# Side-chain changes in a minibinder against a Neisseria phage associated protein

The target, a phage associated protein from Neisseria or possibly one domain of it: MEKPLNFKPISYPQTRESAAGWFKRNGVCKAHWAKYFNLERTTVEHLLRGKLKGNFGKSHEAAVLLGMKEKSDD

The starting minibinder, 82 residues long: SRKQRRLLGDFGDLVVYAQVFVDLIEEGDPLEEVESSYRLILRHAENVLRQARRLPRNRRIIRRALRIRRTVIRLFRIRRNQ

Co-folded model of the target and the binder:
Amino acid sequence: MEKPLNFKPISYPQTRESAAGWFKRNGVCKAHWAKYFNLERTTVEHLLRGKLKGNFGKSHEAAVLLGMKEKSDD
Amino acid sequence: SRKQRRLLGDFGDLVVYAQVFVDLIEEGDPLEEVESSYRLILRHAENVLRQARRLPRNRRIIRRALRIRRTVIRLFRIRRNQ
């Protein structure tokens, strides 16, 4: 009997590299994790590869969930 | 308004996603990566358009999102034929 999946935000702070490593260390599929949080897998991959900075909208939300940006008050 | 701020943020994402798409093509990234970026833009553009049409005074955003979508479709067709 498998334990429930523990999809959760990655704790701030993270680099691109440490956030990518979190998925490997915890055996978490990026695609399933992204879907759980209503994120595009491609947005997550772009953030982890440094193609996006996560300054707006969904990319910012994704960056926060990856622990790469701190959630701001607003 | 909260909905207008969300629209502006999502539109900002659309612009940056399009820039990333062009970069992937120019850097010679695999077609699979280019296609994933392309599909993201198409889905996100539809989301932006849906939001903008429900809110007043966003005709400029609508025109720009449509232009981005049209341009990305044309570029992907060219890339796919290589």

The target site combined helical residues T42, T43, H46, R49, K58 and S59 with loop residues E40, K51, L52, N55, F56 and G57. Binder helix 1 lay across T43, H46 and the stretch from K51 to S59, while helix 2 met E40 and T42 and, together with the connecting loop, R49.

All structures and binding outcomes here were computed, and none was measured. Each variant was made from the best design so far, called the reference, and compared with it.

## 1. Y17→N/V20→Y

On helix 1, binder Y17 hydrogen-bonded to target T43 and rested against L52, while binder V20 sat against target H46 and K51. Predicted binding with Y17→N/V20→Y worsened sharply, and the starting design remained the reference. No reliable pose emerged. Asparagine may have been too short to reach T43, or tyrosine too bulky at position 20.

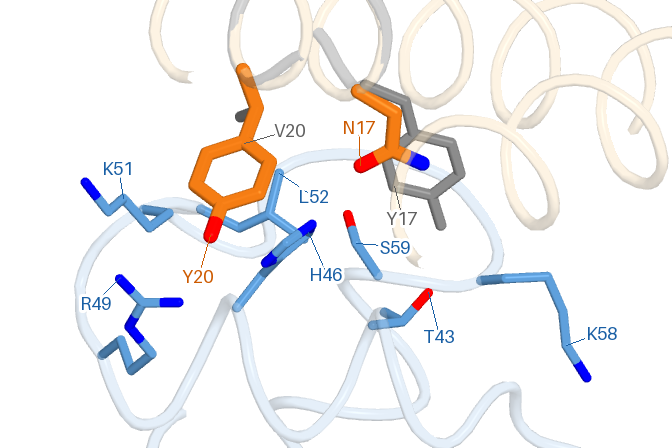
Y17→N/V20→Y laid onto the reference pose near target T43, H46, K51 and L52, with old side chains gray, new ones orange and target residues blue. These views use one predicted model apiece and draw its polar contacts as dashes; the discussion ignores those that don't recur across predictions.

## 2. S36→A

Binder S36, on helix 2, grazed target R41 and T42. After S36→A, predicted affinity held about level, and the change was not kept. Alanine still brushed T42, so the hydroxyl probably contributed little.

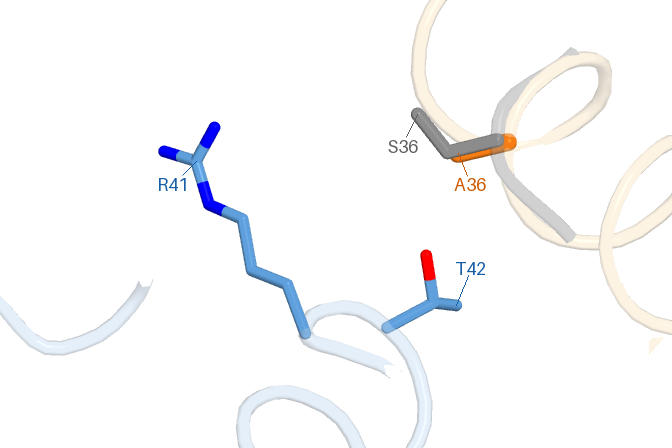
S36→A beside target R41 and T42.

## 3. S36→A/N47→S

The same change near target R41 and T42 was paired with one at binder N47, a helix 2 residue without lasting target contact. S36→A/N47→S was predicted to make a tighter binder, and this became the reference. A36 brushed target T42, and S47 found no steady partner. Since S36→A alone had been neutral, N47→S presumably mattered, by itself or with the alanine, though the contacts did not show how.

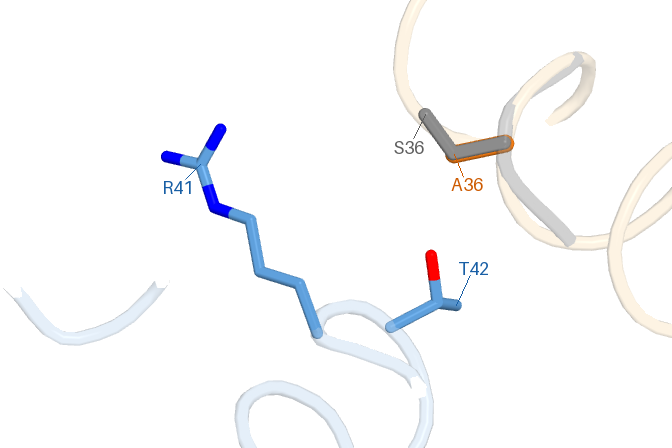
The S36→A part of the pair, with target R41 and T42.

## 4. D13→L/L40→V

Binder D13, on helix 1, hydrogen-bonded to target S59 and to the backbone of K58 and S59. Binder L40, on helix 2, leaned on target E40 and T42. With D13→L/L40→V, the modelled complex seemed far more loosely bound, and the reference stood. The binder could not be placed with confidence. A leucine side chain cannot make aspartate's hydrogen bonds, a plausible cause, although the shorter valine may also have cost packing.

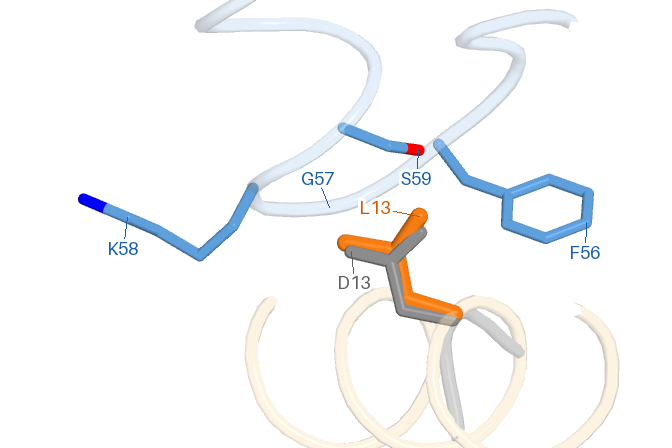
D13→L laid onto the reference pose at target F56, G57, K58 and S59.

## 5. L42→M/H44→N

On helix 2, binder L42 had no persistent target contact, and binder H44 only skimmed target K58. The L42→M/H44→N variant was predicted to outperform the reference, and both changes were carried forward. Neither new residue engaged the target steadily, so the contacts left the gain unexplained; an effect on the binder's own fold was one possibility.

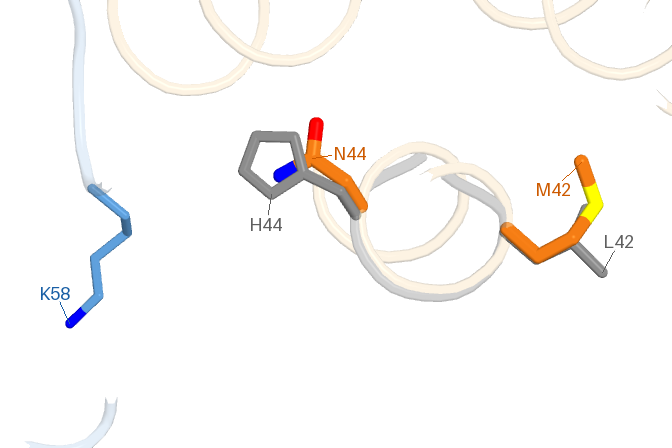
L42→M/H44→N, shown with target K58.

## 6. S37→L/R43→Y

Also on helix 2, binder S37 lightly touched target T42 and H46, and binder R43 formed a salt bridge with target E40. Computed binding with S37→L/R43→Y deteriorated greatly, and the pair was dropped. The pose was uncertain. Tyrosine lacks the charge to pair with E40, and leucine may have crowded the interface.

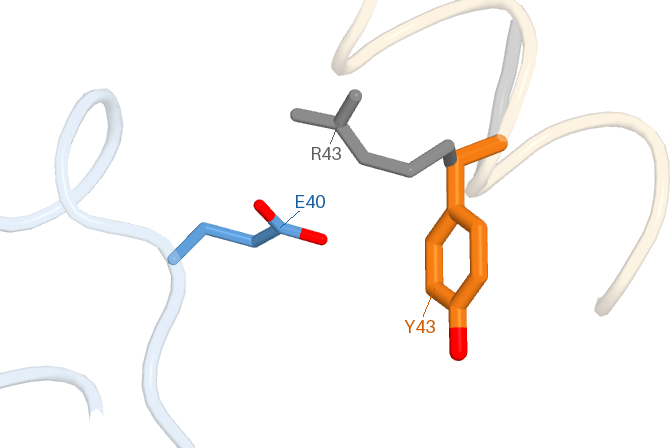
R43→Y superimposed on the reference pose beside target E40.

## 7. E33→L/S37→N

Binder E33, early in helix 2, made a salt bridge with target R49, one turn from binder S37 and its light contacts with target T42 and H46. As a result of E33→L/S37→N, predicted affinity fell steeply, and neither change was kept. N37 gained a hydrogen bond to H46, but L33 only grazed H46 and R49, and binder V20 lost its packing against target L52. The lost charge pair and packing may have outweighed the new bond.

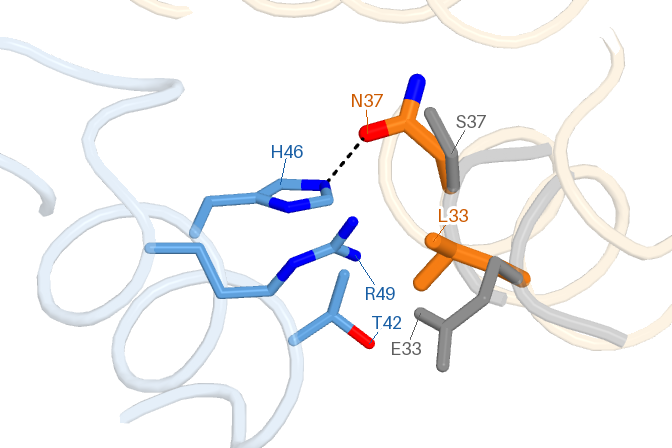
E33→L/S37→N with target T42, H46 and R49.

## 8. D13→E/R43→M

Binder D13 lay against target F56 and G57 while bonding to K58 and S59, and binder R43 paired with target E40. D13→E/R43→M gave what was predicted to be a much looser binder, leaving the reference in place. No dependable pose was found. Glutamate's extra length could have misplaced the carboxylate, and neutral methionine could not preserve the salt bridge.

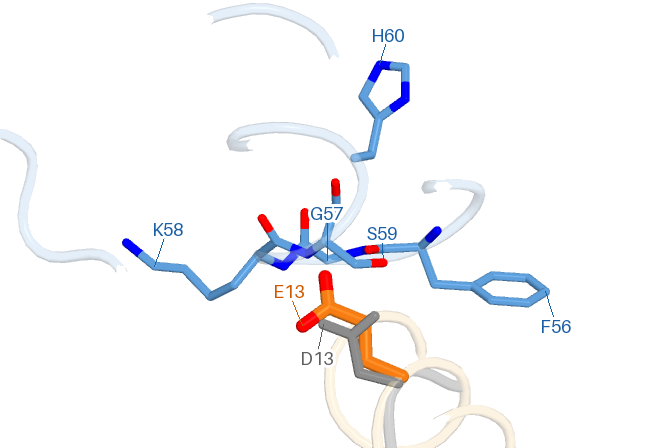
D13→E laid onto the reference pose along target F56 to H60.

## 9. G12→Y/L40→Q

Binder G12, on helix 1, barely reached target F56, and binder L40 covered target E40 and T42. With G12→Y/L40→Q, the computed complex appeared much more weakly bound, and the variant was set aside. Y12 settled against F56, while Q40 hydrogen-bonded to target E40 and T43 and stayed against T42. However, binder D13 and V16 both lost their packing on F56, suggesting that the tyrosine gained its contact at their expense. Placing a polar amide at position 40 may also have been costly.

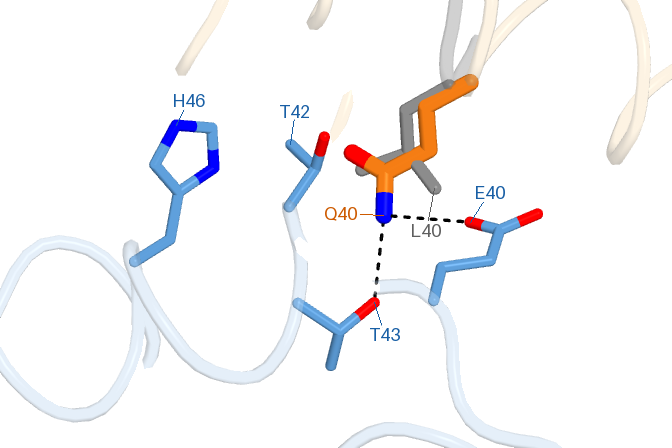
L40→Q among target E40, T42, T43 and H46.

## 10. D13→Q/E27→Y

Two helix 1 acids changed together: D13, bonded to target K58 and S59, and E27, paired with target K51. Against the target, the D13→Q/E27→Y variant performed far worse than the reference in the prediction and was discarded. The binder took a different pose, with Q13 just brushing target M1 and Y27 lacking a steady partner. Removing both charges probably left too little to hold helix 1 in register.

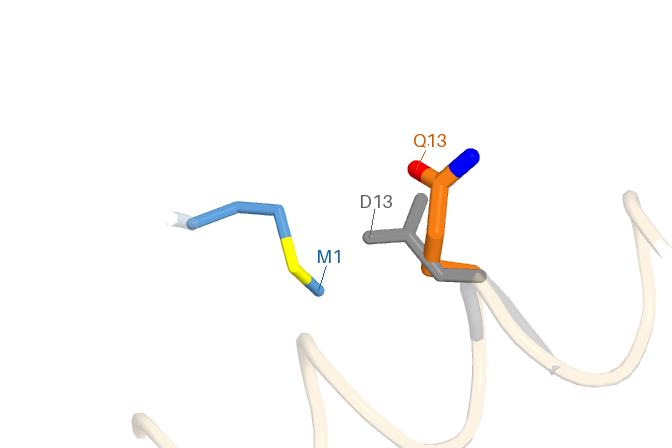
D13→Q near target M1, with the reference binder laid onto the variant's pose.

## 11. D13→N/Y17→R

Binder D13 held target K58 and S59, and one turn along, binder Y17 met target T43 and L52. Modelled binding with D13→N/Y17→R weakened greatly, so the reference was unchanged. There was no trustworthy pose. Asparagine keeps aspartate's size without its charge, and arginine may have been unwelcome near a site already carrying R49, K51 and K58.

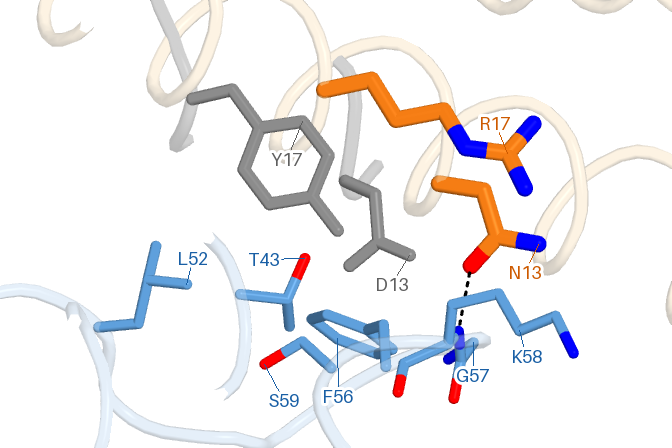
D13→N/Y17→R with target T43, L52 and F56 to S59.

## 12. D13→M/Y17→Q

The same binder residues changed again, D13 at target K58 and S59, and Y17 at target T43 and L52. Following D13→M/Y17→Q, computed affinity decreased sharply, and the pair was not retained. The binder shifted to another pose, with M13 against target M1 and Q17 against target H32. Without the carboxylate and the aromatic ring, helix 1 apparently no longer matched its original site.

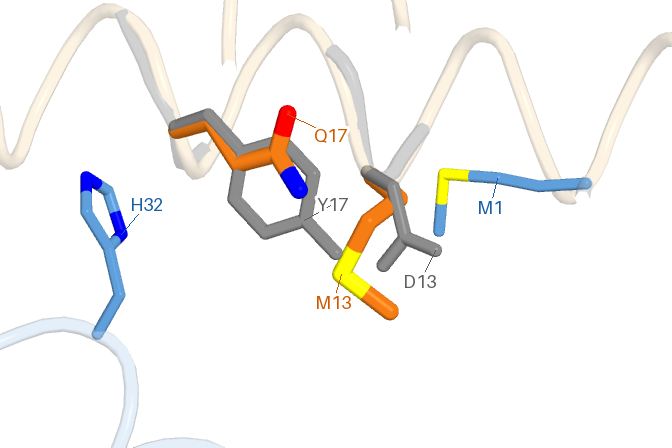
D13→M/Y17→Q near target M1 and H32, with the reference binder laid onto the variant's pose.

## 13. A36→I/L40→R

On successive turns of helix 2, binder A36 skimmed target T42 and binder L40 rested on target E40 and T42. A36→I/L40→R was expected to make a far looser binder than the reference, which stayed. Its placement was unresolved. Both replacements were larger, and there may have been too little room for them around T42, even with an acidic residue nearby for the arginine.

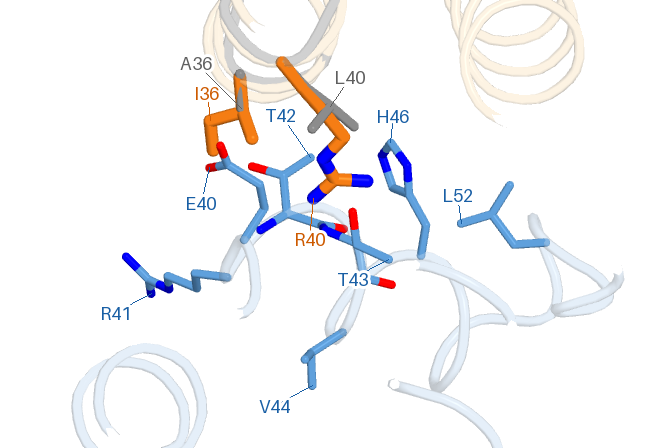
A36→I/L40→R superimposed on the reference pose near target E40, R41, T42 and T43.

## 14. G12→N

Binder G12, in marginal contact with target F56, was now changed alone. With G12→N, the modelled complex seemed more loosely bound, and glycine was retained. N12 packed against F56, and binder R6 gained a salt bridge with target E61, so the contacts did not explain the loss. Together with variant 9, this hinted that the space beside F56 was better left open.

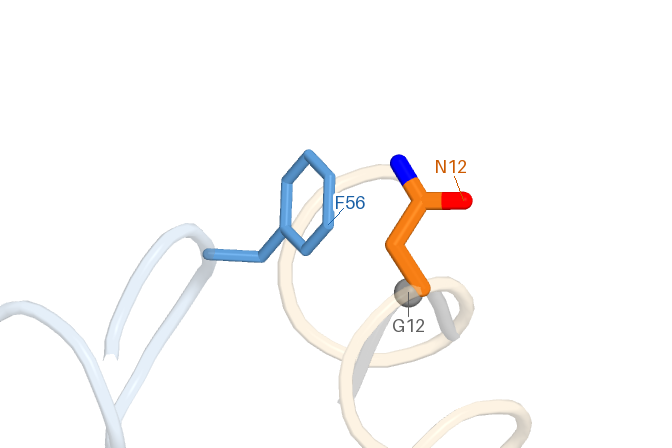
G12→N beside target F56.

## 15. E27→D

Binder E27, at the end of helix 1, formed a salt bridge with target K51. The E27→D variant was predicted to perform on par with the reference and was not adopted. The shorter aspartate only grazed K51. That particular bridge therefore seemed dispensable, at least while a negative charge remained nearby.

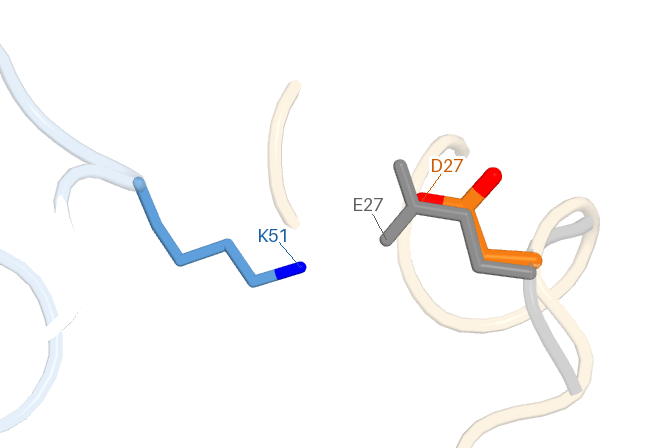
E27→D beside target K51.

## 16. E27→L/A36→D

Binder E27 paired with target K51, and binder A36 lightly touched target T42. Predicted binding with E27→L/A36→D worsened severely, and both changes were dropped. No pose could be assigned with confidence. Leucine removed the charge that variant 15 had preserved, while aspartate may have been poorly accommodated against T42; either could have been responsible.

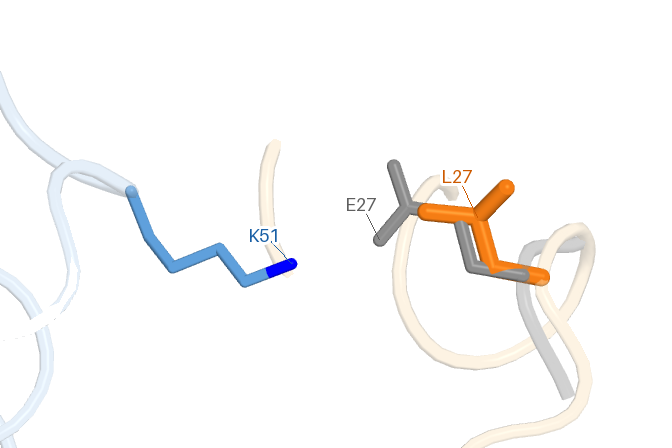
E27→L laid onto the reference pose beside target K51.

## 17. V16→D

Binder V16, in the middle of helix 1, nestled against the hydrophobic target residues L52 and F56. As a result of V16→D, predicted affinity increased, and this variant became the reference. D16 still lay against F56 but no longer against L52, and it made no new hydrogen bond or salt bridge. Direct contacts thus did not account for the gain. Longer-range attraction to the site's lysines and arginine was a reasonable guess.

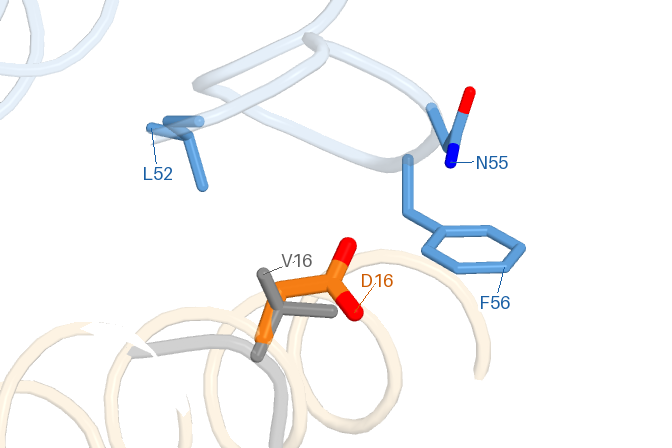
V16→D with target L52, N55 and F56.

## 18. D13→E

Binder D13 still touched target F56 and G57 and hydrogen-bonded to S59 and the backbone of K58 and S59. D13→E alone made a much looser binder in the prediction, so aspartate stayed. Glutamate kept those interactions and added packing against K58 and S59, leaving no missing contact to blame. The extra methylene may have forced a strained side chain or nudged helix 1 out of its best position.

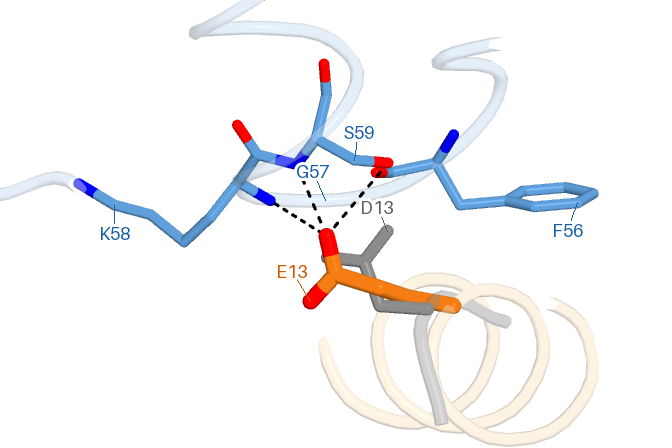
D13→E at target F56, G57, K58 and S59.

## 19. D13→N/D16→E

Both binder aspartates lay against target F56, with D13 also bonded to target K58 and S59. With D13→N/D16→E, the computed complex seemed far more loosely bound, and the reference stood. N13 kept F56 and a hydrogen bond to S59 but lost both backbone bonds. E16 packed against target L52, N55 and F56 and bonded to S59 and the backbone of G54 and N55. Those additions apparently could not replace the carboxylate at position 13, though D16→E was never tested alone.

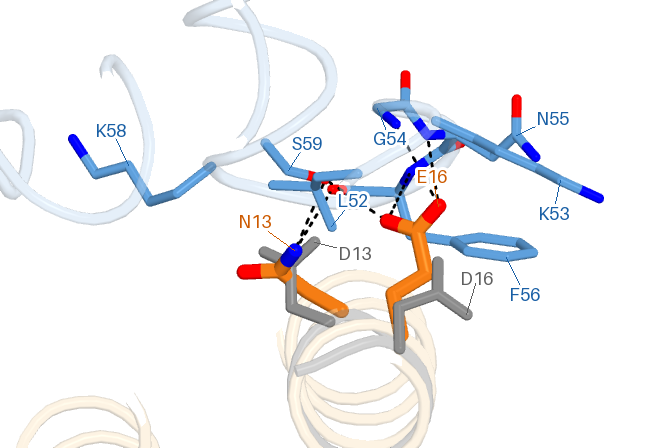
D13→N/D16→E with target L52 to F56, K58 and S59.

## The final design and what the target wants

The best design was variant 17, carrying V16→D/S36→A/L42→M/H44→N/N47→S, and it was predicted to bind far better than the start.

Its sequence: SRKQRRLLGDFGDLVDYAQVFVDLIEEGDPLEEVEASYRLIMRNAESVLRQARRLPRNRRIIRRALRIRRTVIRLFRIRRNQ

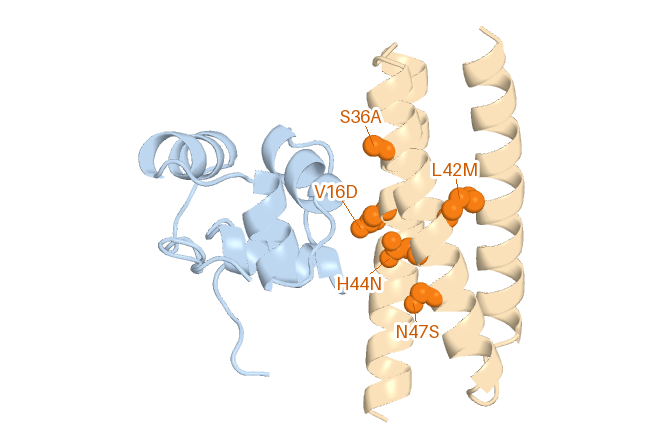
The whole final complex, with the target pale blue, the binder pale orange and the side chains that differ from the start as orange spheres.

Above all, the predictions favored aspartate at binder position 13, bonded to target S59 and the backbone of K58 and S59. Every variant replacing it fared far worse, though only glutamate was tested alone. Along the rest of helix 1, they favored glycine at 12 and aspartate at 16 beside target F56, tyrosine at 17 against target T43 and L52, and valine at 20 against target H46, K51 and L52. Binder L24, never varied, also rested on K51.

Around that core, the preferred design matched charges: an acid of either length at 27 near target K51, binder D29 and E33 for target R49, and binder R43 for target E40. It kept small residues at 36 and 37 and leucine at 40 over target T42. Most of these preferences came from paired changes and remain tentative, and D29 was never varied.

The predictions argued against adding bulk at 12, 20, 36 or 37, putting polar residues at 40, or trading the charged partners for hydrophobic ones. Extra contacts alone were a poor guide to predicted binding, and two of the three gains involved only helix 2 residues with little or no target contact.